# Tuning a nanobody against an antibiotic biosynthesis monooxygenase

The nanobody covers a patch where helices lie beside a strand on its target, an antibiotic biosynthesis monooxygenase from Gammaproteobacteria. This surface mixes hydrophobic side chains with charged ones.

Target sequence: MIIVHGIIPIKAAQRDKALDLARVMSEATQTEDGCISYEFYVGLRDPNTLILLQEWENMEALAGHLRTDHMRVFLDELPNVLAGQVMTRRYAVQAEPEPAKETGSPPPIIH

Starting nanobody: QVQLVESGGGLAKPGGSLRLSCVATGTISDAIGVGWYRQAPGKDRELVAEIWAVIFFNYADSVKGRFTISRDDAKNAVYLQMSDLKSEDTAVYYCNIENYEDDDDDDEVYDYWGQGTRVTVSS

The predicted pose of the binder on its target:
């Protein structure tokens, strides 16, 4: 599992445009294969700071996300609303082991 | 296959500056990420700075405000501007490019590395 979080400083004068861009991006991204979660949040102390939290099944899914049309549009528009650099961190994490599913027989597929 | 050539290392005094360059033999515009890592003697290789997904930046806490990564896709180059150098910045610095290879097995990202350029900050 890949976790990404980003800190996105936005211009106060462009706040409404930035939020609309974030909403469109979030809606499109949540339909992608291997997207576990993708959400933008607004800072309580600074409403002109967006936090983006992402969870992806693997790097293949994240790499696919970077090549989408909605990602290209997002990257083209985002600089117009930025007050500074987007600072991010990526984490490759191991999910907790699932219980051994073969301990009990899986239910048969019913047609 | 991508080959990477680093340059710009050398000897610096504390508080000094260096600019590292990395030139690739192929286009870097499609890379997932480009970055600089360093390895001091007896330590593991650590991230210094990266640009991934075009405009997403990550810096090691120890270099924030002192180092700046940049890229020039027309020259297939990645740069590290190093300022306010400290003795703890002494290391071999490696350029890295992350590419996705989609027709192999389930290895999702391949890393390409240069041979490294040595930076020495003498106290």
């Amino acid at each position: 599992m890949i976790i990404v979080h980003g800190i996105i400083p936005i211009k106060a004068a462009q706040r409404d445009k930035a939020l609309d861009l974030a909403r469109v991006m979030s809606e499109a991204t949540q339909t992608e294969d291997g997207c576990i979660s993708y959400e933008f949040y607004v800072g309580l102390r600074d409403p002109n700071t967006l936090i983006l939290l992402q969870e992806w099944e693997n790097m293949e899914a994240l790499a696919g996300h970077l090549r989408t049309d909605h990602m290209r549009v997002f990257l083209d528009e985002l600089p117009n609303v930025l007050a500074g650099q987007v600072m991010t961190r990526r984490y490759a994490v191991q999910a907790e082991p699932e219980p051994a599913k073969e301990t009990g027989s899986p239910p048969p597929i019913i047609h | 296959q991508v080959q990477l050539v680093e340059s710009g290392g050398g000897l610096a005094k504390p508080g000094g500056s260096l600019r590292l360059s990395c030139v690739a033999t192929g286009t870097i515009s499609d890379a997932i990420g480009v970055g600089w890592y360093r390895q001091a003697p007896g330590k593991d290789r650590e991230l210094v700075a990266e640009i991934w997904a075009v405009i997403f930046f990550n810096y090691a806490d120890s270099v924030k405000g002192r180092f700046t990564i940049s890229r020039d896709d027309a020259k297939n180059a990645v740069y590290l501007q190093m300022s306010d150098l400290k003795s703890e910045d002494t290391a071999v610095y490696y350029c890295n490019i992350e590419n996705y290879e989609d027709d192999d097995d389930d290895d999702e990202v391949y890393d390409y590395w240069g041979q490294g350029t040595r930076v020495t900050v003498s106290s």

Numbering runs sequentially along each chain, without an antibody scheme. The nanobody's CDR2 loop follows the target strand around Thr88, while CDR3 meets the helix bearing Ala63 and Arg67.

All structures and changes in binding here come from computation, not experiment. Each mutant is built on and compared with the template, the best design so far. Mutations always belong to the binder.

## 1. Position 59

Does p.Tyr59Gly make the binder less effective at binding the target?

Prediction: Yes, less effective. Tyr59 in CDR2 rests on the target's Met87, whereas glycine makes no stable contact. Losing that hydrophobic cover, or loosening the backbone, probably outweighs a new contact between binder Ile32 and target Leu66.

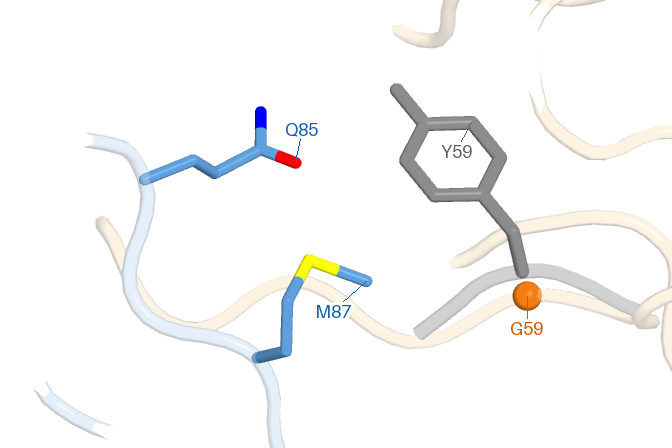
Close-up of p.Tyr59Gly near target Gln85 and Met87, with the old side chain gray, the new one orange and target residues blue. In every panel, a dashed line is a polar contact in that particular model; the text follows the consensus of the predictions, so the two can differ.

## 2. Positions 55 and 57

Does p.Ile55Phe + p.Phe57Ile help or hurt?

Prediction: It hurts. In the template's CDR2, Ile55 touches target Leu75, and Phe57 lies against Gln85 while hydrogen-bonding backbone to backbone with Val86 and Thr88. The mutant cannot be placed reliably, so its contacts are unknown and neither mutation can be singled out.

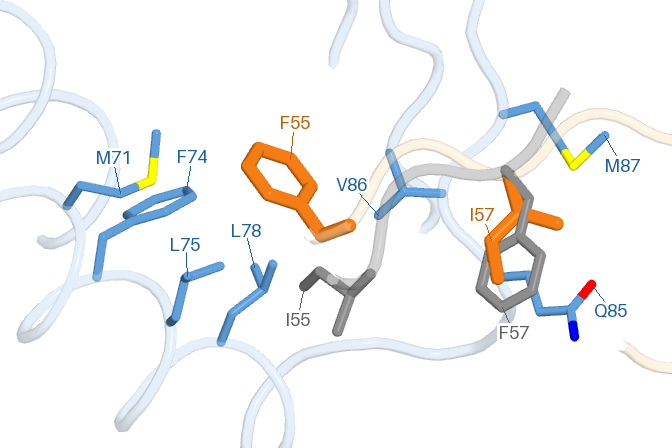
p.Ile55Phe + p.Phe57Ile beside target Leu75, Gln85 and Val86.

## 3. Positions 53, 56 and 57

Does the p.Ala53Val + p.Phe56Leu + p.Phe57Arg mutant hold the target as well as before?

Prediction: No, far less well. Ala53 normally meets target Leu66, Phe56 nestles against Met71, Val86 and Thr88, and Phe57 pairs with the strand. No dependable binding arrangement emerges. Removing neighboring aromatic rings may undermine CDR2, though the valine could also contribute.

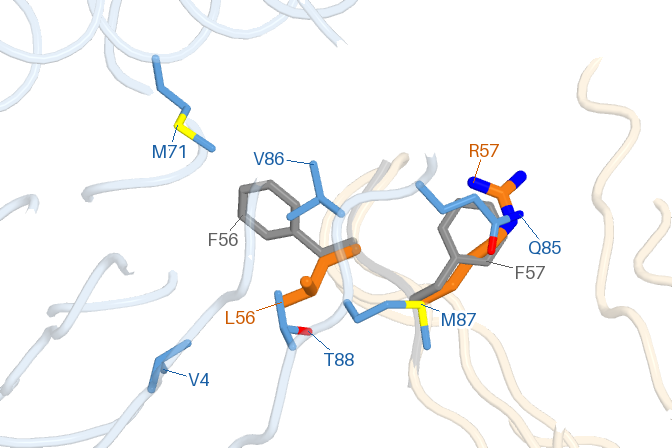
p.Phe56Leu and p.Phe57Arg, laid onto the template's pose, near target Met71, Gln85, Val86 and Thr88.

## 4. Positions 33 and 55

Is p.Gly33Ala + p.Ile55Leu worth synthesizing for tighter binding?

Prediction: Yes, it likely binds better. In CDR1, Ala33 grazes target Arg90, where glycine had no lasting contact. Leu55 keeps isoleucine's contact with target Leu75 and also reaches Pro79. Broader hydrophobic packing or a firmer CDR1 could explain the gain. Both mutations enter the template.

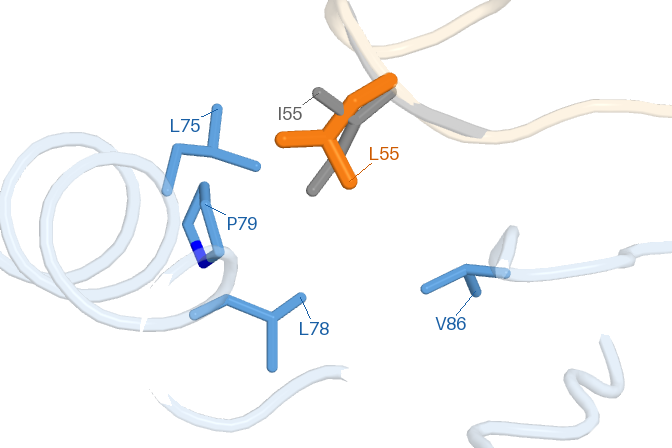
p.Ile55Leu beside target Leu75, Leu78, Pro79 and Val86.

## 5. Positions 32, 56 and 59

Would p.Ile32Lys + p.Phe56Leu + p.Tyr59Trp outcompete the template for the target?

Prediction: No, it would plausibly lose by a wide margin. The template's Ile32 lies on target Met59, Ala63 and Leu66, its Phe56 on Leu75, Val86 and Thr88, and its Tyr59 on Met87. The mutant's placement is uncertain. Lysine seems ill-suited to a nonpolar patch, but any of these mutations could be responsible.

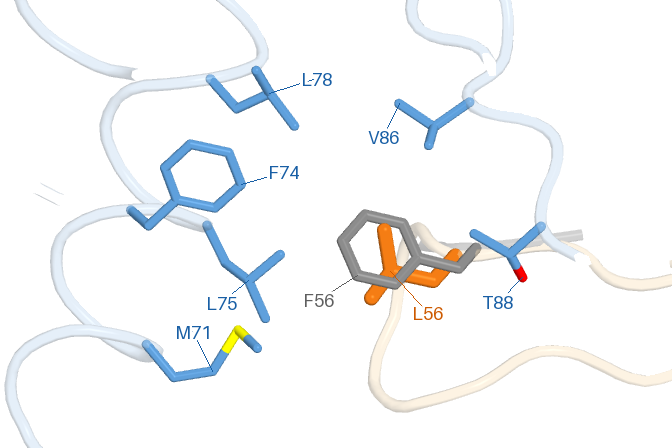
p.Phe56Leu among target Met71, Leu75, Val86 and Thr88.

## 6. Position 56

Does p.Phe56Val leave the binder less effective?

Prediction: Yes, far less effective. Phe56 spans the gap between helix residue Leu75 and strand residues Val86 and Thr88 on the target. With valine, the model finds no trustworthy fit. Since nothing else changes, this position matters in its own right, probably because a short, branched side chain cannot fill the space.

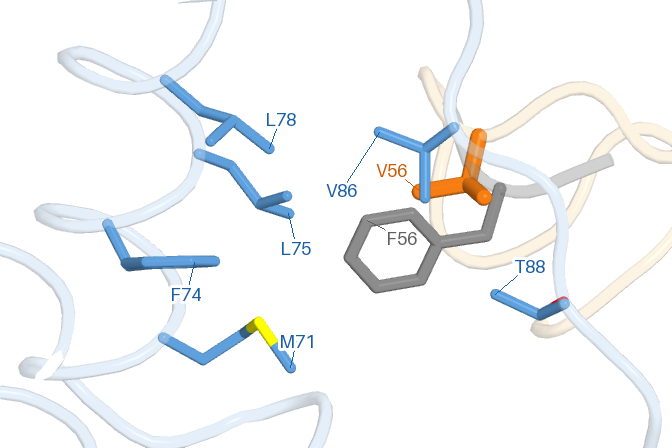
p.Phe56Val among target Phe74, Leu75, Val86 and Thr88.

## 7. Position 55

Does p.Leu55Asn help or hurt binding?

Prediction: It hurts. Leucine sits against target Leu75 and Pro79, while asparagine only skims Leu75 and Val86. A polar amide is presumably a poor partner for this greasy surface, and a new contact between binder Asp107 and target Glu60 does not rescue it.

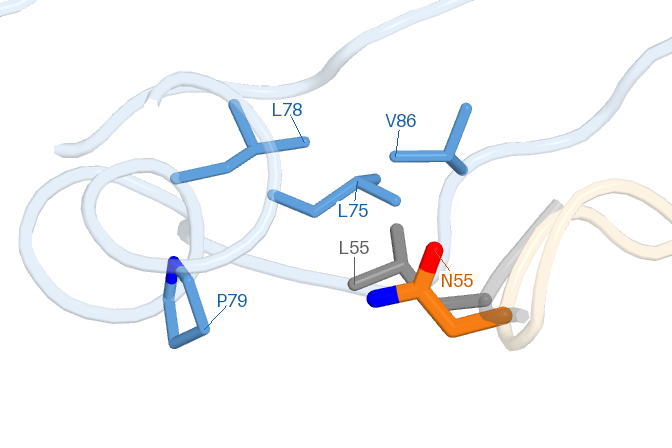
p.Leu55Asn near target Leu75, Pro79 and Val86.

## 8. Positions 58 and 100

Does p.Asn58Glu + p.Tyr100Val keep the template's grip?

Prediction: Yes, about as well. Glu58 retains asparagine's contact with target Thr88, adds Arg89 and hydrogen-bonds to the Arg90 backbone. In CDR3, Tyr100 covered target Glu60, Ala63 and Arg67, but valine only brushes the latter pair. Binder Phe56 also loses target Leu75. Gains and losses may cancel, and the template stays.

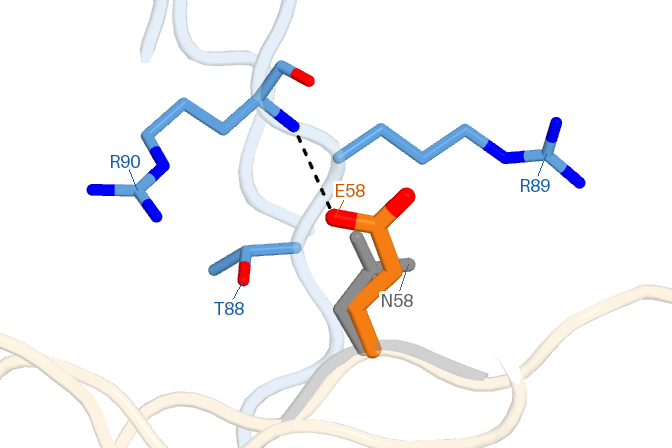
p.Asn58Glu alongside target Thr88, Arg89 and Arg90.

## 9. Position 52

If tighter binding is the goal, is p.Trp52Leu worth making?

Prediction: Yes, likely worth it. Trp52 in CDR2 touches target Val4, Leu62, Leu66, Thr88 and Arg90 and hydrogen-bonds to Thr88. Leucine keeps only Leu66, so the contacts do not explain the improvement. Perhaps the bulky ring fits with some strain. Leu52 joins the template.

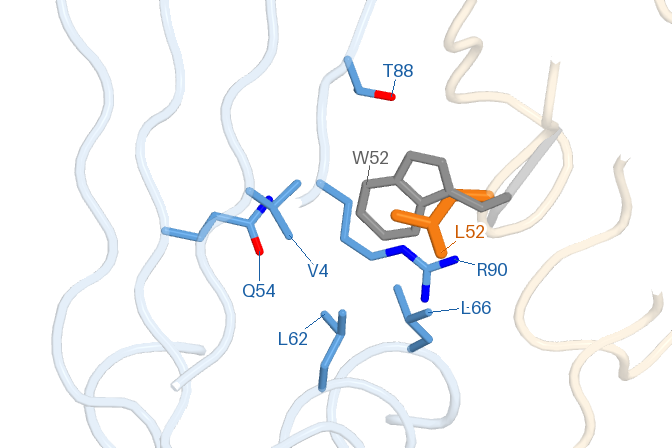
p.Trp52Leu near target Val4, Leu62, Leu66, Thr88 and Arg90.

## 10. Positions 52, 57 and 58

Would p.Leu52Tyr + p.Phe57Trp + p.Asn58His beat the template to the target?

Prediction: No, it would plausibly lose heavily. Tyr52 adds target Arg90 to leucine's Leu66 contact. Trp57 adds Met87 and preserves the backbone pairing, but drops an additional hydrogen bond to Thr88. His58 trades packing on Thr88 for a bond to its backbone and contact with Arg89. These shifts hardly explain so large a decline, though the larger side chains may crowd CDR2.

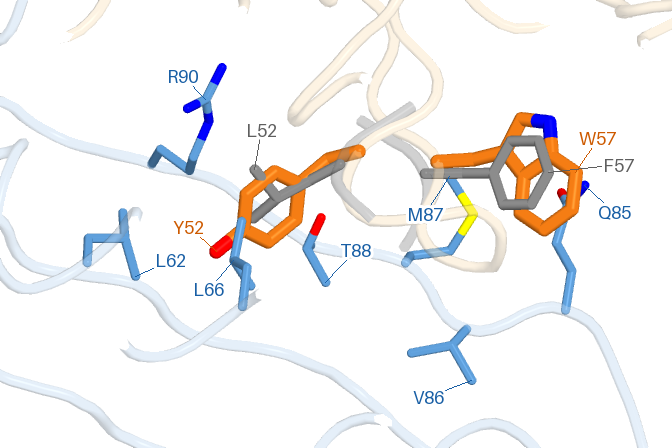
p.Leu52Tyr and p.Phe57Trp near target Leu66, Gln85, Met87 and Arg90.

## 11. Positions 56, 57 and 100

Does p.Phe56Tyr + p.Phe57Ile + p.Tyr100Asn render the binder less effective?

Prediction: Yes, much less effective. The mutations replace the rings facing target Leu75, Val86 and Thr88 (Phe56), Gln85 (Phe57), and Ala63 and Arg67 (Tyr100). The resulting complex is too uncertain to read. Burying a hydroxyl at position 56 could be costly, but that effect is not isolated.

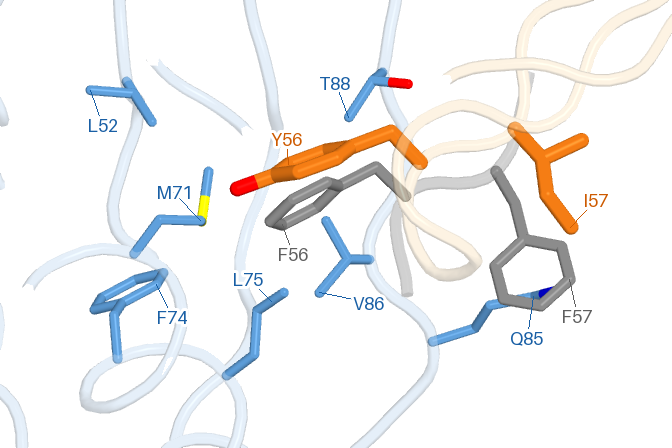
p.Phe56Tyr and p.Phe57Ile near target Met71, Leu75, Gln85, Val86 and Thr88.

## 12. Position 107

Does p.Asp107Glu help or hurt?

Prediction: Neither. Both acids only graze target Glu60 from CDR3, while binder Ala53 loses contact with target Leu66. Keeping the same charge at the rim probably changes little, and the template retains aspartate.

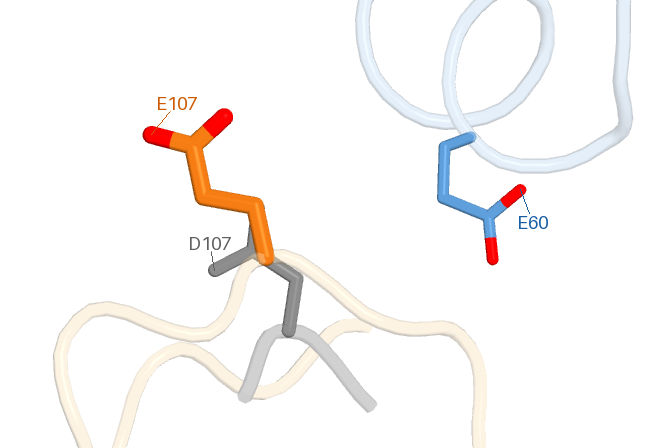
p.Asp107Glu next to target Glu60.

## 13. Positions 52 and 58

Does p.Leu52Phe + p.Asn58Asp still hold on as well as the template?

Prediction: No, less well. Phe52 reaches beyond target Leu66 to Leu62, Thr88 and Arg90, and Asp58 leaves Thr88 to form a salt bridge with Arg89. However, the binder shifts: its Phe57 loses a hydrogen bond to target Thr88, and its Asp107 nears the like-charged target Glu60. That rearrangement may cost more than the new contacts repay.

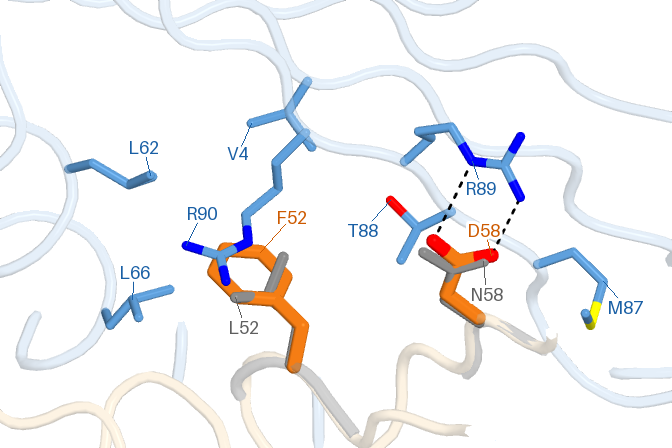
p.Leu52Phe + p.Asn58Asp near target Leu66, Thr88, Arg89 and Arg90, with the old binder laid onto the new pose.

## 14. Position 57

Is p.Phe57Leu worth synthesizing to tighten binding?

Prediction: Probably not, as binding looks unchanged. Leucine preserves the contact with target Gln85 and the backbone hydrogen bonds to Val86 and Thr88, and it adds Met87. The ring thus appears dispensable when the strand pairing survives. The template keeps Phe57.

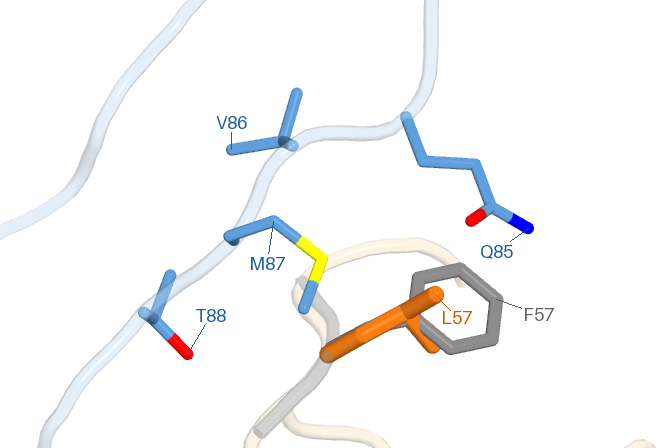
p.Phe57Leu along target Gln85, Val86, Met87 and Thr88.

## 15. Positions 101, 108 and 110

Would p.Glu101Tyr + p.Glu108Arg + p.Tyr110Glu outcompete the template?

Prediction: Yes, plausibly it would. CDR3 positions 101 and 110 make no sustained target contact before or after, and Arg108, like the glutamate it replaces, only skirts target Glu60. Elsewhere, binder Leu55, Phe56 and Tyr100 gain target Val86, Met71 and Gly64, respectively, while Ala53 loses Leu66. A less negative loop may sit more comfortably near Glu60, but no single mutation can take the credit. All three enter the template.

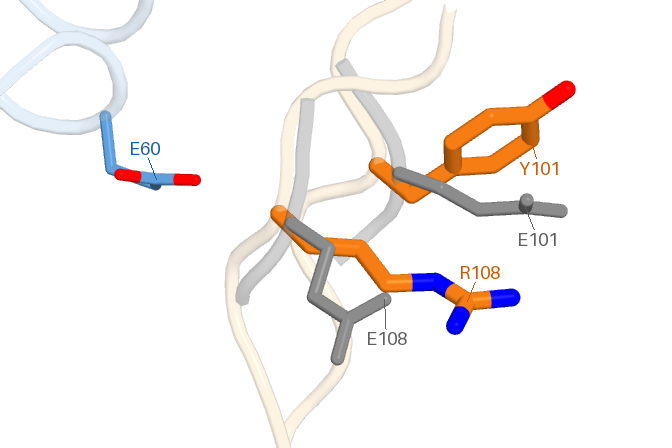
p.Glu108Arg and p.Glu101Tyr, shown with target Glu60.

## 16. Position 56

Does p.Phe56Ile make the binder less effective?

Prediction: Yes, far less effective. Phenylalanine contacts target Met71, Leu75, Val86 and Thr88, whereas isoleucine keeps only Leu75 and Thr88. Binder Val54 and Leu55 also lose target Leu75 and Val86, respectively. As with valine, hydrophobicity alone seems insufficient without the ring's reach and flat shape.

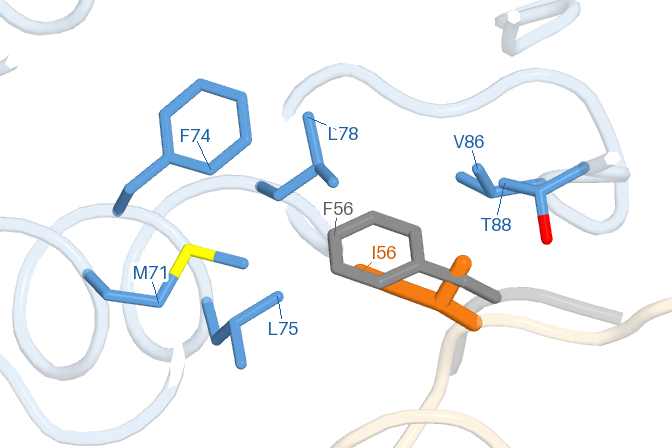
p.Phe56Ile among target Met71, Leu75, Val86 and Thr88.

## What this target wants

The best design is mutant 15, carrying p.Gly33Ala + p.Trp52Leu + p.Ile55Leu + p.Glu101Tyr + p.Glu108Arg + p.Tyr110Glu. It is predicted to bind far better than the starting nanobody, with a confidently modelled interface.

Final nanobody: QVQLVESGGGLAKPGGSLRLSCVATGTISDAIAVGWYRQAPGKDRELVAEILAVLFFNYADSVKGRFTISRDDAKNAVYLQMSDLKSEDTAVYYCNIENYYDDDDDDRVEDYWGQGTRVTVSS

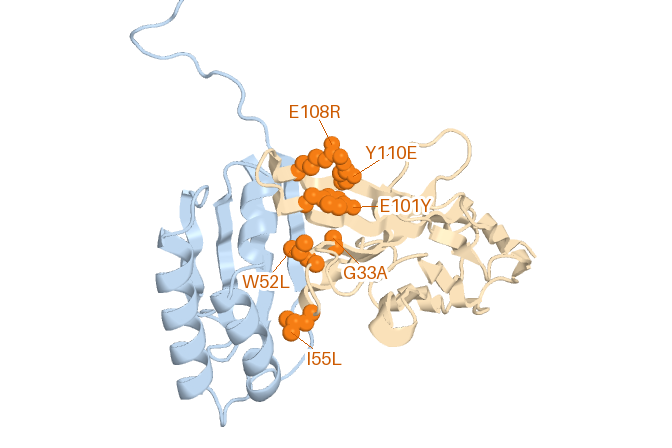
The whole final complex, with the target pale blue, the binder pale orange and side chains that differ from the start as orange spheres.

The predictions favor a CDR2 that pairs with the target strand and fills the hydrophobic space beside it. Phe56 is central, touching target Met71, Leu75, Val86 and Thr88. Binder position 55 suits a nonpolar residue such as leucine against Leu75 and Pro79, and position 52 prefers leucine to tryptophan against Leu66. Position 57 accepts phenylalanine or leucine with its backbone bonds intact, while Tyr59 covers target Met87.

Around this core, the model retains salt bridges from binder Glu50 and Glu98 to target Arg90, and from binder Asp61 to target Arg89, though no mutant tests them. A less acidic CDR3 near target Glu60 appears favorable.

The predictions argue against valine or isoleucine at binder position 56, asparagine at 55, glycine at 59 and, more tentatively, returning an aromatic ring to 52. They also caution against choosing a side chain simply because it touches more of the target.